# Antibody substitutions at the surface of FeoA

Target, FeoA: MSTVTVEQLLPGTSGIISSIQGEPAIRRRLMEMGVLPGSEITLMKWAPLGDPAECNIRGYKLSLRRAEAALITVEPKKGK

Starting antibody Fv: VH: EVQLVESGGGLVKPGGSLKLSCAASGFTFSKYHMSWVRQTPEKRLEWVAMILPEGNETYYPDSVKGRFTISRDNAKNTLYLQMSSLRSEDTAMYYCAREKPGAFFDYWGQGTLVTVSA VL: DIQMTQSPASQSASLGESVTITCLASQTVGLNLAWYQQKPGKSPQLLIYAAELRADGVPSRFSGSGSGTKFSFKISSLQAEDFVSYYCQQDLDWTWTFGGGTKLEIK

Folding the sequences together gives this model.
Amino acid sequence: MSTVTVEQLLPGTSGIISSIQGEPAIRRRLMEMGVLPGSEITLMKWAPLGDPAECNIRGYKLSLRRAEAALITVEPKKGK
Amino acid sequence: EVQLVESGGGLVKPGGSLKLSCAASGFTFSKYHMSWVRQTPEKRLEWVAMILPEGNETYYPDSVKGRFTISRDNAKNTLYLQMSSLRSEDTAMYYCAREKPGAFFDYWGQGTLVTVSA
Amino acid sequence: DIQMTQSPASQSASLGESVTITCLASQTVGLNLAWYQQKPGKSPQLLIYAAELRADGVPSRFSGSGSGTKFSFKISSLQAEDFVSYYCQQDLDWTWTFGGGTKLEIK
Repeated sequence: MSTVTVEQLLPGTSGIISSIQGEPAIRRRLMEMGVLPGSEITLMKWAPLGDPAECNIRGYKLSLRRAEAALITVEPKKGK
Repeated sequence: EVQLVESGGGLVKPGGSLKLSCAASGFTFSKYHMSWVRQTPEKRLEWVAMILPEGNETYYPDSVKGRFTISRDNAKNTLYLQMSSLRSEDTAMYYCAREKPGAFFDYWGQGTLVTVSA
Repeated sequence: DIQMTQSPASQSASLGESVTITCLASQTVGLNLAWYQQKPGKSPQLLIYAAELRADGVPSRFSGSGSGTKFSFKISSLQAEDFVSYYCQQDLDWTWTFGGGTKLEIK
């Protein structure tokens, strides 16, 4: 299985977070919002202007800017 | 100030039923996952139910699945736990808990005691 | 189900000392690990979440570390109010499980 970023997921698809890249402050902020290695994240849709994305983590909605979504590495889940 | 207040506990015989309530205030109740967590007389903590903000999905461990039903009334800011087919091992202090994003319980009520005894 | 093995079950220590409590998960939980404090007669209170992040208002003498299957919780410079019980908790796959707890007692 290849790894991709949340930004690279097709809308409606999920992945298991493997790592969070970027500066320590940004990484900490993402973790405080519940973006954690081991968690499943789903990319729901992009806003009409292409940014931000609505994501789902453990059944709650989270808004991620494209730059933030690009920092989150996932192992994509096959299928739905 | 976040407040969670449980009620409805008491003494019940094995096989009986009981409904717990949790009144929430000080936060936007309808935005949060809510859970029931119990503590046994041996001081073990056990999660027993979780419900999504919209009330459309519920989750249970195998130990209570089929016997307990979590529900919520977002208009009344109230969480419920309907317990049936109660057993002596269900004796515990039952806590209402709010989940912060990332699935950790940041606020807990004071608890309501359920005793299941012949 | 992911089992959490917490050790020790009890620990004696003196004021000003440091103690470390350990939790082992039966399978990887990534960083999905929390630590709670429970004072007698009270409900648990969140101290550490995401394995290493302190909850609001938690003194810096409390710290957490680890990832995957092995996690540590440390209290530096023990204060009188710290001699209470502590629990770890994981929450992967919608199946929250707690460690068995550690009662910290003053020597």

The site on FeoA comprised helical residues Arg28, Met31, Glu32 and Met33, strand residues Gly38, Ser39, Tyr60 and Lys61, and loop residues Gly34, Leu36, Pro37, Arg58 and Gly59. Antibody residues carry H: (heavy chain) or L: (light chain) and are numbered sequentially along each chain; unprefixed residues belong to FeoA.

All structures and binding outcomes here were predicted by computer, not measured. Each round altered the template, the best design so far, and was compared with it.

## Round 1

H:Pro53Tyr made the modelled interaction much stronger. The proline, in CDR-H2, had made no steady contact, whereas tyrosine packed against Tyr60. H:His33 also gained a hydrogen bond to the Arg58 backbone, while L:Glu52 stopped packing on Met31. Covering the Tyr60 ring probably helped, and this variant became the template.

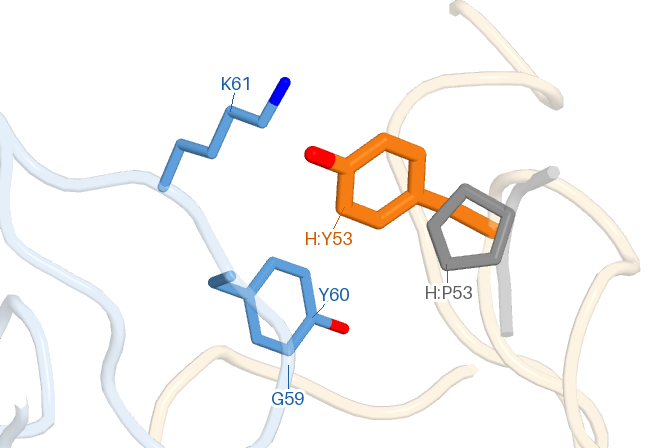
H:Pro53Tyr beside Gly59, Tyr60 and Lys61, with the old side chain gray, the new one orange and target residues blue. Each close-up shows one of several predicted models, with close polar atoms joined by dashes; the text counts only contacts that most of the models share.

## Round 2

With H:Tyr53Val/L:Asn32Asp/L:Tyr49Arg, the modelled interaction became much weaker. No reliable binding pose emerged. In the template, the tyrosines had packed on Tyr60 and Glu32, while L:Asn32 lay against Leu36 and hydrogen-bonded to Ser39 and the Pro37 backbone. Aspartate cannot donate a hydrogen bond to a backbone carbonyl, a possible but unisolated cause.

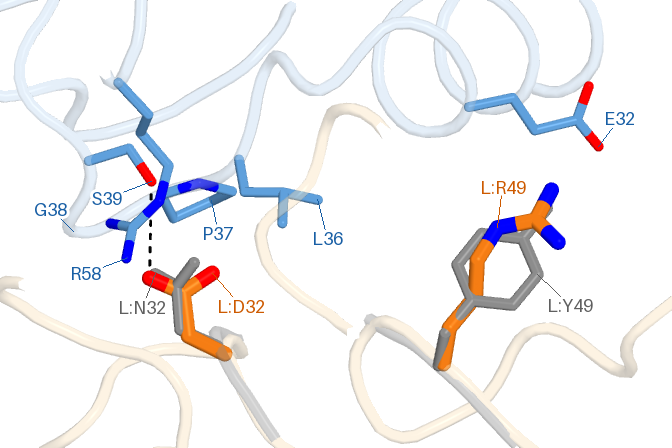
L:Asn32Asp and L:Tyr49Arg with Glu32, Leu36, Pro37 and Ser39.

## Round 3

L:Leu31Phe/L:Ala50Leu/L:Leu53Ile/L:Leu92Met greatly weakened the modelled interaction. L:Phe31 lacked the leucine's backbone hydrogen bond with Pro37, and L:Ile53 only grazed Arg28, where leucine had packed on Arg28 and Met31. L:Leu50 reached Met31 and L:Met92 reached Gly38, but L:Asn32 lost its bond to Ser39. The added bulk may have displaced CDR-L1.

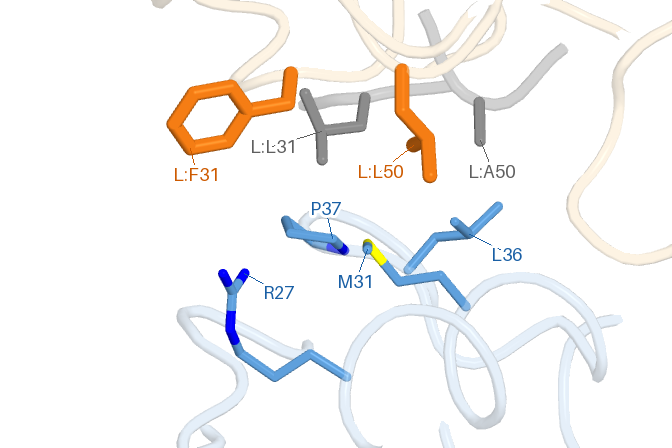
L:Ala50Leu and L:Leu31Phe near Met31, Leu36 and Pro37.

## Round 4

L:Val29Ile/L:Leu31Pro/L:Tyr49Ser/L:Asp93Thr left the modelled interaction far weaker. L:Pro31 still packed on Pro37 but, having no amide hydrogen, could not donate a backbone hydrogen bond. Serine gave up the framework tyrosine's packing on Glu32, faint contacts at L:29 and L:93 disappeared, and the L:Asn32 bond to Ser39 went too. Any of these losses could have contributed.

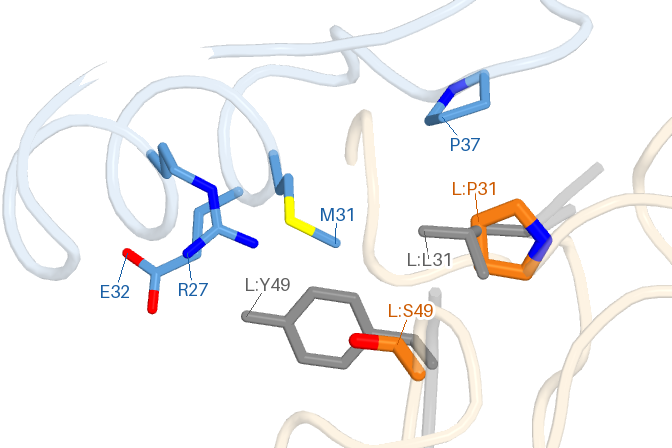
L:Leu31Pro and L:Tyr49Ser near Met31, Glu32 and Pro37.

## Round 5

After H:Gly102Asp/L:Leu31Trp/L:Glu52Ile/L:Leu92Tyr, the modelled interaction was much weaker. L:Trp31 kept the Pro37 contacts and added Met31, and L:Tyr92 packed on Gly38, while L:Ile52 made no steady contact and H:Phe104 left Leu36. H:Asp102 lay against Glu32, so repulsion between carboxylates may have offset the extra packing.

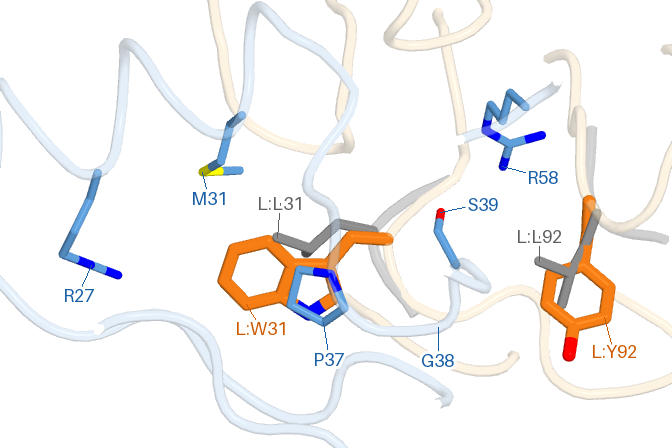
L:Leu31Trp and L:Leu92Tyr near Met31, Pro37 and Gly38.

## Round 6

L:Asp91Thr left the modelled interaction essentially unchanged. This CDR-L3 position lost its backbone hydrogen bond to Arg58, but L:Leu92 formed one and L:Trp96 packed on the arginine. Neighbouring residues apparently compensated, and the template kept its aspartate.

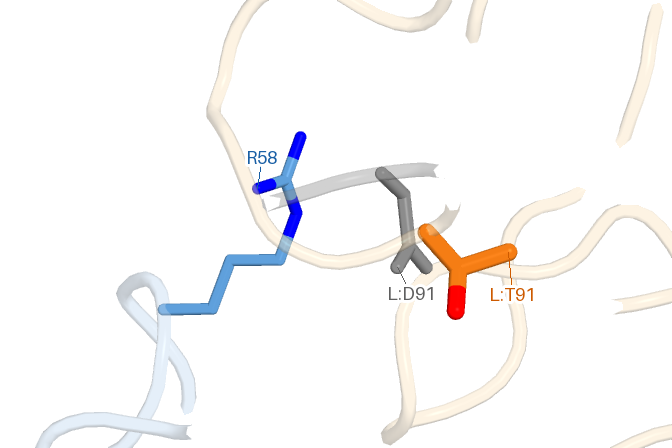
L:Asp91Thr beside Arg58.

## Round 7

The modelled interaction weakened with L:Leu53Gln. Glutamine traded the CDR-L2 leucine's packing on Arg28 and Met31 for a hydrogen bond to Arg28. Elsewhere, H:Glu99 gained a salt bridge with Arg58 but lost its backbone bond to Tyr60. Nonpolar cover for Met31 seemed worth more than a polar contact that must compete with water.

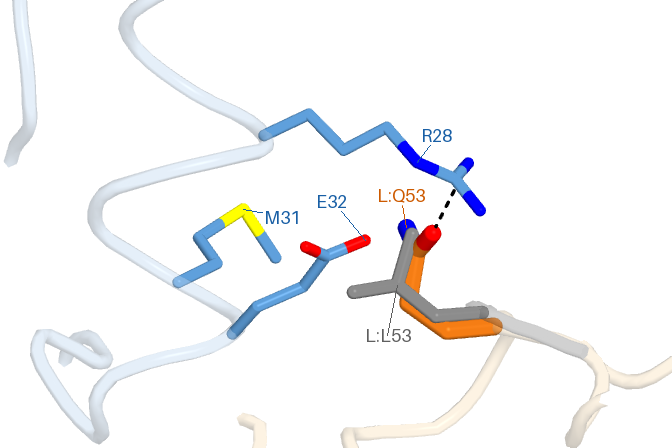
L:Leu53Gln with Arg28, Met31 and Glu32.

## Round 8

H:Tyr53Phe/H:Gly102Tyr/L:Leu31Ser gave a weaker modelled interaction. H:Phe53 stayed on Tyr60, and H:Tyr102 packed on Met33, Gly34 and Tyr60, where glycine had merely brushed Gly34. L:Ser31 retained the backbone bond with Pro37 but no longer packed on it. That loss may have mattered, although the three effects could not be separated.

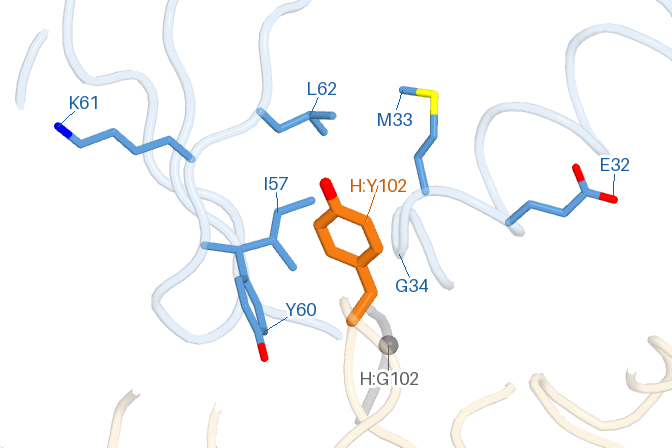
H:Gly102Tyr near Met33, Gly34 and Tyr60.

## Round 9

L:Ala50Phe alone made the modelled interaction far weaker. Alanine had packed only on Leu36; the ring also reached Met31 and Glu32, and L:Tyr49 gained a hydrogen bond to Glu32. However, L:Leu31 lost its backbone bond with Pro37 and L:Asn32 its bond to Ser39. The same losses had accompanied leucine here in round 3, suggesting that a large side chain at L:50 wedges CDR-L1 out of position.

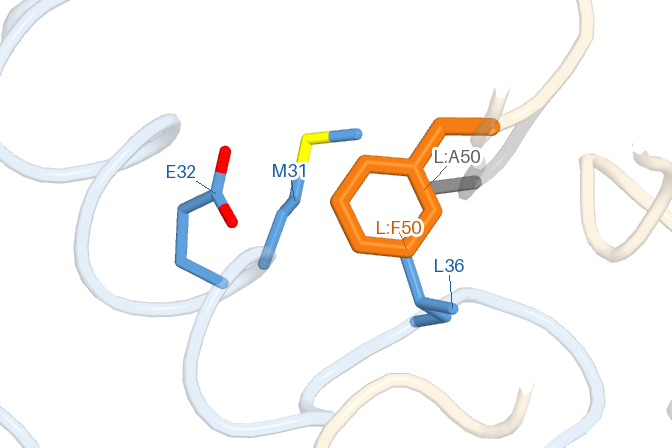
L:Ala50Phe with Met31, Glu32 and Leu36.

## Round 10

A large weakening of the modelled interaction followed H:His33Asn/L:Glu52Gln/L:Leu53Gly/L:Leu92Val. In CDR-H1, asparagine preserved the histidine's hydrogen bonds and Tyr60 packing but missed Gly59. Glycine at L:53 abandoned Arg28 and Met31, while the other substitutions altered only marginal contacts. Uncovering the helix was a plausible cause, consistent with round 7.

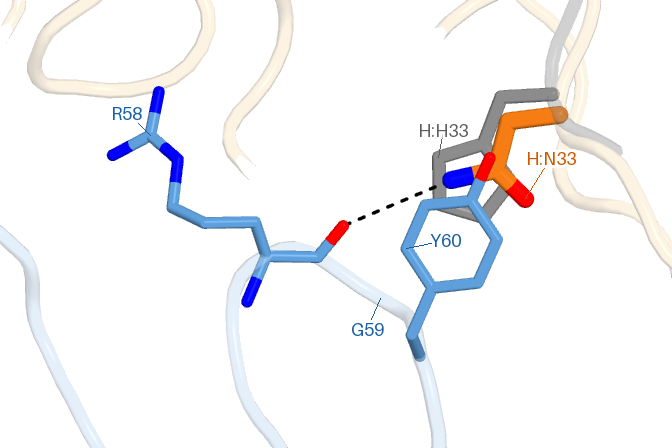
H:His33Asn beside Arg58, Gly59 and Tyr60.

## Round 11

H:Ala103Gly/H:Phe104Ala/L:Asp91Thr strengthened the modelled interaction. The smaller CDR-H3 residues gave up packing on Arg58 and Leu36, respectively. Arg58 gained a salt bridge with H:Glu99 and a hydrogen bond from the L:Leu92 backbone, and kept its backbone bond at L:91.

Since L:Asp91Thr alone had been neutral, the gain probably required the heavy-chain trimming, which may have let Arg58 settle between the chains. All three substitutions entered the template.

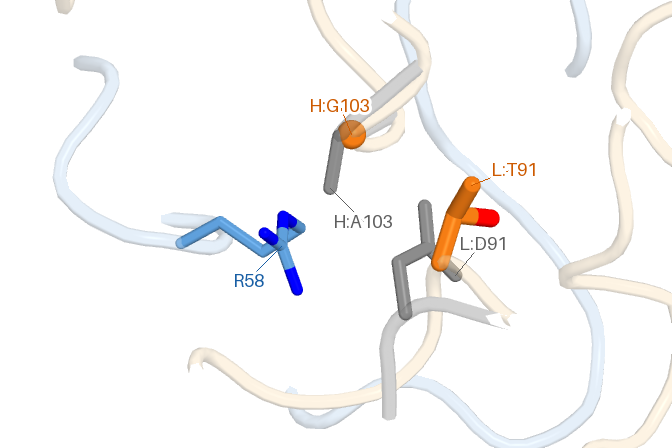
L:Asp91Thr and H:Ala103Gly around Arg58.

## Round 12

With L:Gly30Asp/L:Leu31Thr/L:Tyr49Ser/L:Thr91Asp, the modelled interaction was far weaker. The variant could not be placed reliably, so its contacts offered no explanation. In the template, L:Gly30 had lain close to Pro37 and Gly38, L:Leu31 had held Pro37, L:Tyr49 had packed on Glu32, and the L:Thr91 backbone had bonded to Arg58.

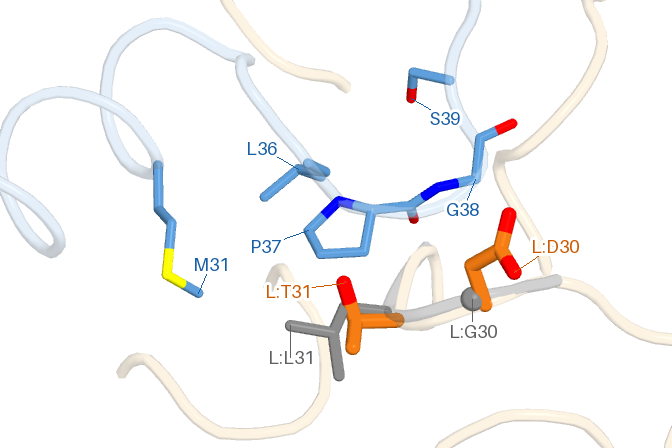
L:Leu31Thr and L:Gly30Asp near Pro37 and Gly38, with the variant laid onto the template's pose.

## Round 13

H:His33Asp/H:Tyr53Ser/L:Leu31Ile sharply weakened the modelled interaction. No trustworthy pose was found. The substitutions replaced two rings that had packed on Tyr60 with short polar groups and put a β-branched residue at the Pro37 contact. Disturbing both regions together may have been too costly.

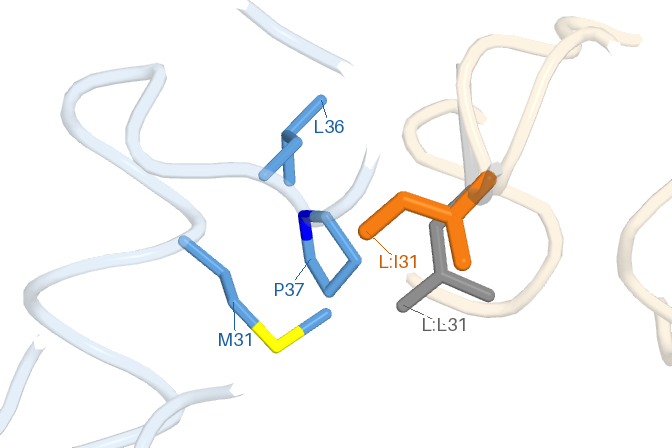
L:Leu31Ile near Met31, Leu36 and Pro37, with the variant laid onto the template's pose.

## Round 14

The modelled interaction grew stronger with H:Gly102Tyr/L:Leu31Ala/L:Glu52Asp/L:Trp96Thr. H:Tyr102 packed on Glu32 and Leu36, and L:Ala31 preserved both the packing and the backbone bond with Pro37. L:Asp52 and L:Thr96 shed only faint contacts. H:Pro101 gained packing on Tyr60, and the L:Arg54 backbone bonded to Arg28 as L:Leu53 left it.

H:Tyr102 had faced different residues in round 8, so the trimmed CDR-H3 may have suited it better. No substitution could be credited alone, and all four joined the template.

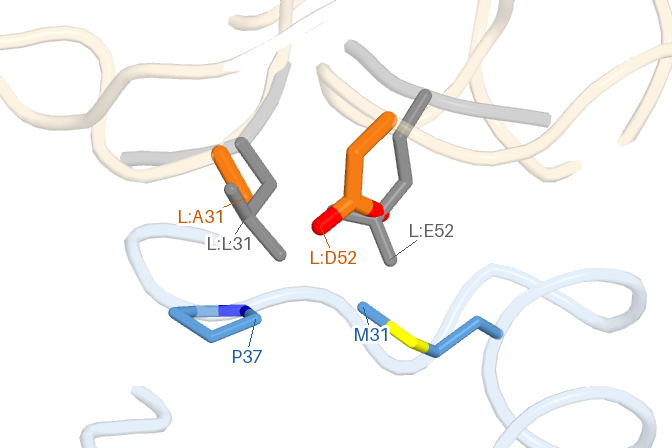
L:Leu31Ala and L:Glu52Asp near Met31 and Pro37.

## Round 15

H:Tyr32Phe/H:Tyr102Thr/L:Ala31Leu/L:Thr91Asn weakened the modelled interaction. Each new residue kept its predecessor's contacts. Elsewhere, backbone hydrogen bonds from L:Arg54 to Arg28 and from L:Leu92 to Arg58 were lost, although those target regions gained some light-chain packing. The lost bonds may have mattered, but the contacts did not identify the responsible substitution.

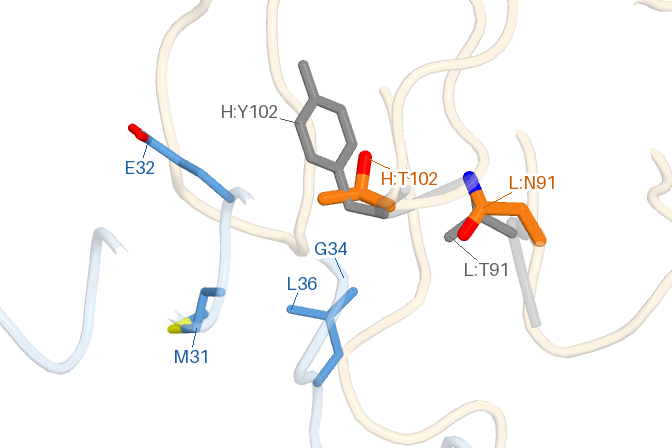
H:Tyr102Thr and L:Thr91Asn, shown with Met31, Glu32, Gly34 and Leu36.

## Round 16

H:Tyr53Val made no appreciable difference to the modelled interaction. Valine packed on Tyr60, as tyrosine had. In this background, nonpolar contact evidently sufficed without an aromatic ring, which also suggested that the light-chain substitutions contributed to the loss in round 2. The template kept tyrosine.

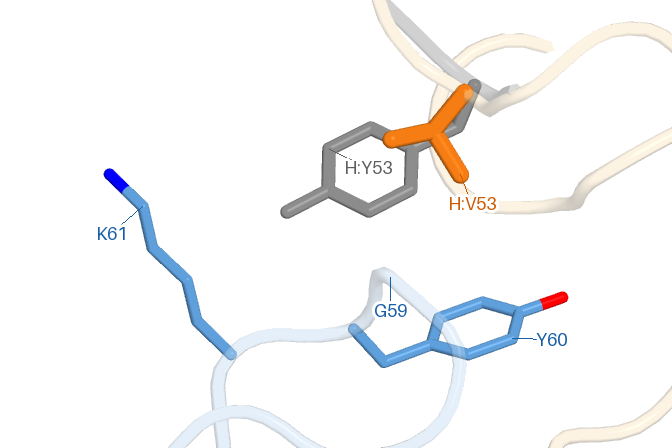
H:Tyr53Val beside Gly59, Tyr60 and Lys61.

## What FeoA asks of a binder

The best design came from round 14: VH: EVQLVESGGGLVKPGGSLKLSCAASGFTFSKYHMSWVRQTPEKRLEWVAMILYEGNETYYPDSVKGRFTISRDNAKNTLYLQMSSLRSEDTAMYYCAREKPYGAFDYWGQGTLVTVSA VL: DIQMTQSPASQSASLGESVTITCLASQTVGANLAWYQQKPGKSPQLLIYAADLRADGVPSRFSGSGSGTKFSFKISSLQAEDFVSYYCQQTLDWTTTFGGGTKLEIK

It carried H:Pro53Tyr/H:Gly102Tyr/H:Ala103Gly/H:Phe104Ala and L:Leu31Ala/L:Glu52Asp/L:Asp91Thr/L:Trp96Thr. Its modelled interaction was much stronger than the starting antibody's, and its interface was predicted with confidence.

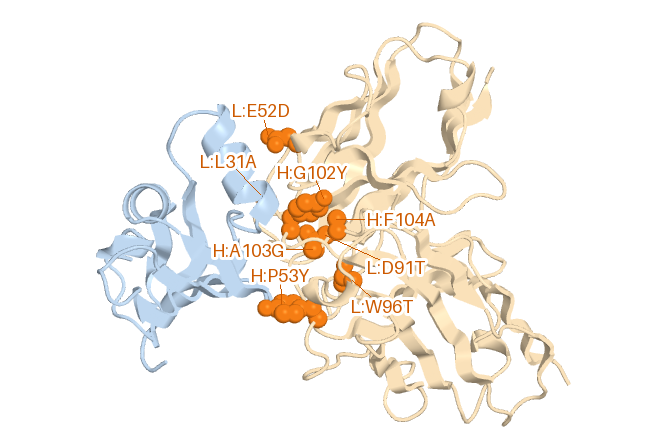
The final complex, with FeoA pale blue, the antibody pale orange and side chains that differ from the start as orange spheres.

The predictions favored enclosing Tyr60 with H:His33, H:Pro101 and a tyrosine or valine at H:53. Arg58 was held by a salt bridge from H:Glu99, backbone hydrogen bonds from L:91 to L:93 and packing from L:Trp94, with small residues at H:103 and H:104 apparently leaving it room.

Around Leu36 and Pro37, the favored arrangement had a small L:Ala50, the hydrogen-bonding amide of L:Asn32, and alanine or leucine at L:31 with its backbone bond intact. On the helix, L:Leu53 covered Met31, L:Tyr49 and H:Tyr102 packed on Glu32, and L:Asp56 paired with Arg28.

The predictions argued most clearly against bulk at L:50 and a polar replacement for L:Leu53. Combined substitutions also cautioned against proline at L:31, loss of L:Tyr49 and an acid beside Glu32. Extra packing was not favored when it came at the expense of the CDR-L1 hydrogen bonds to Pro37 and Ser39.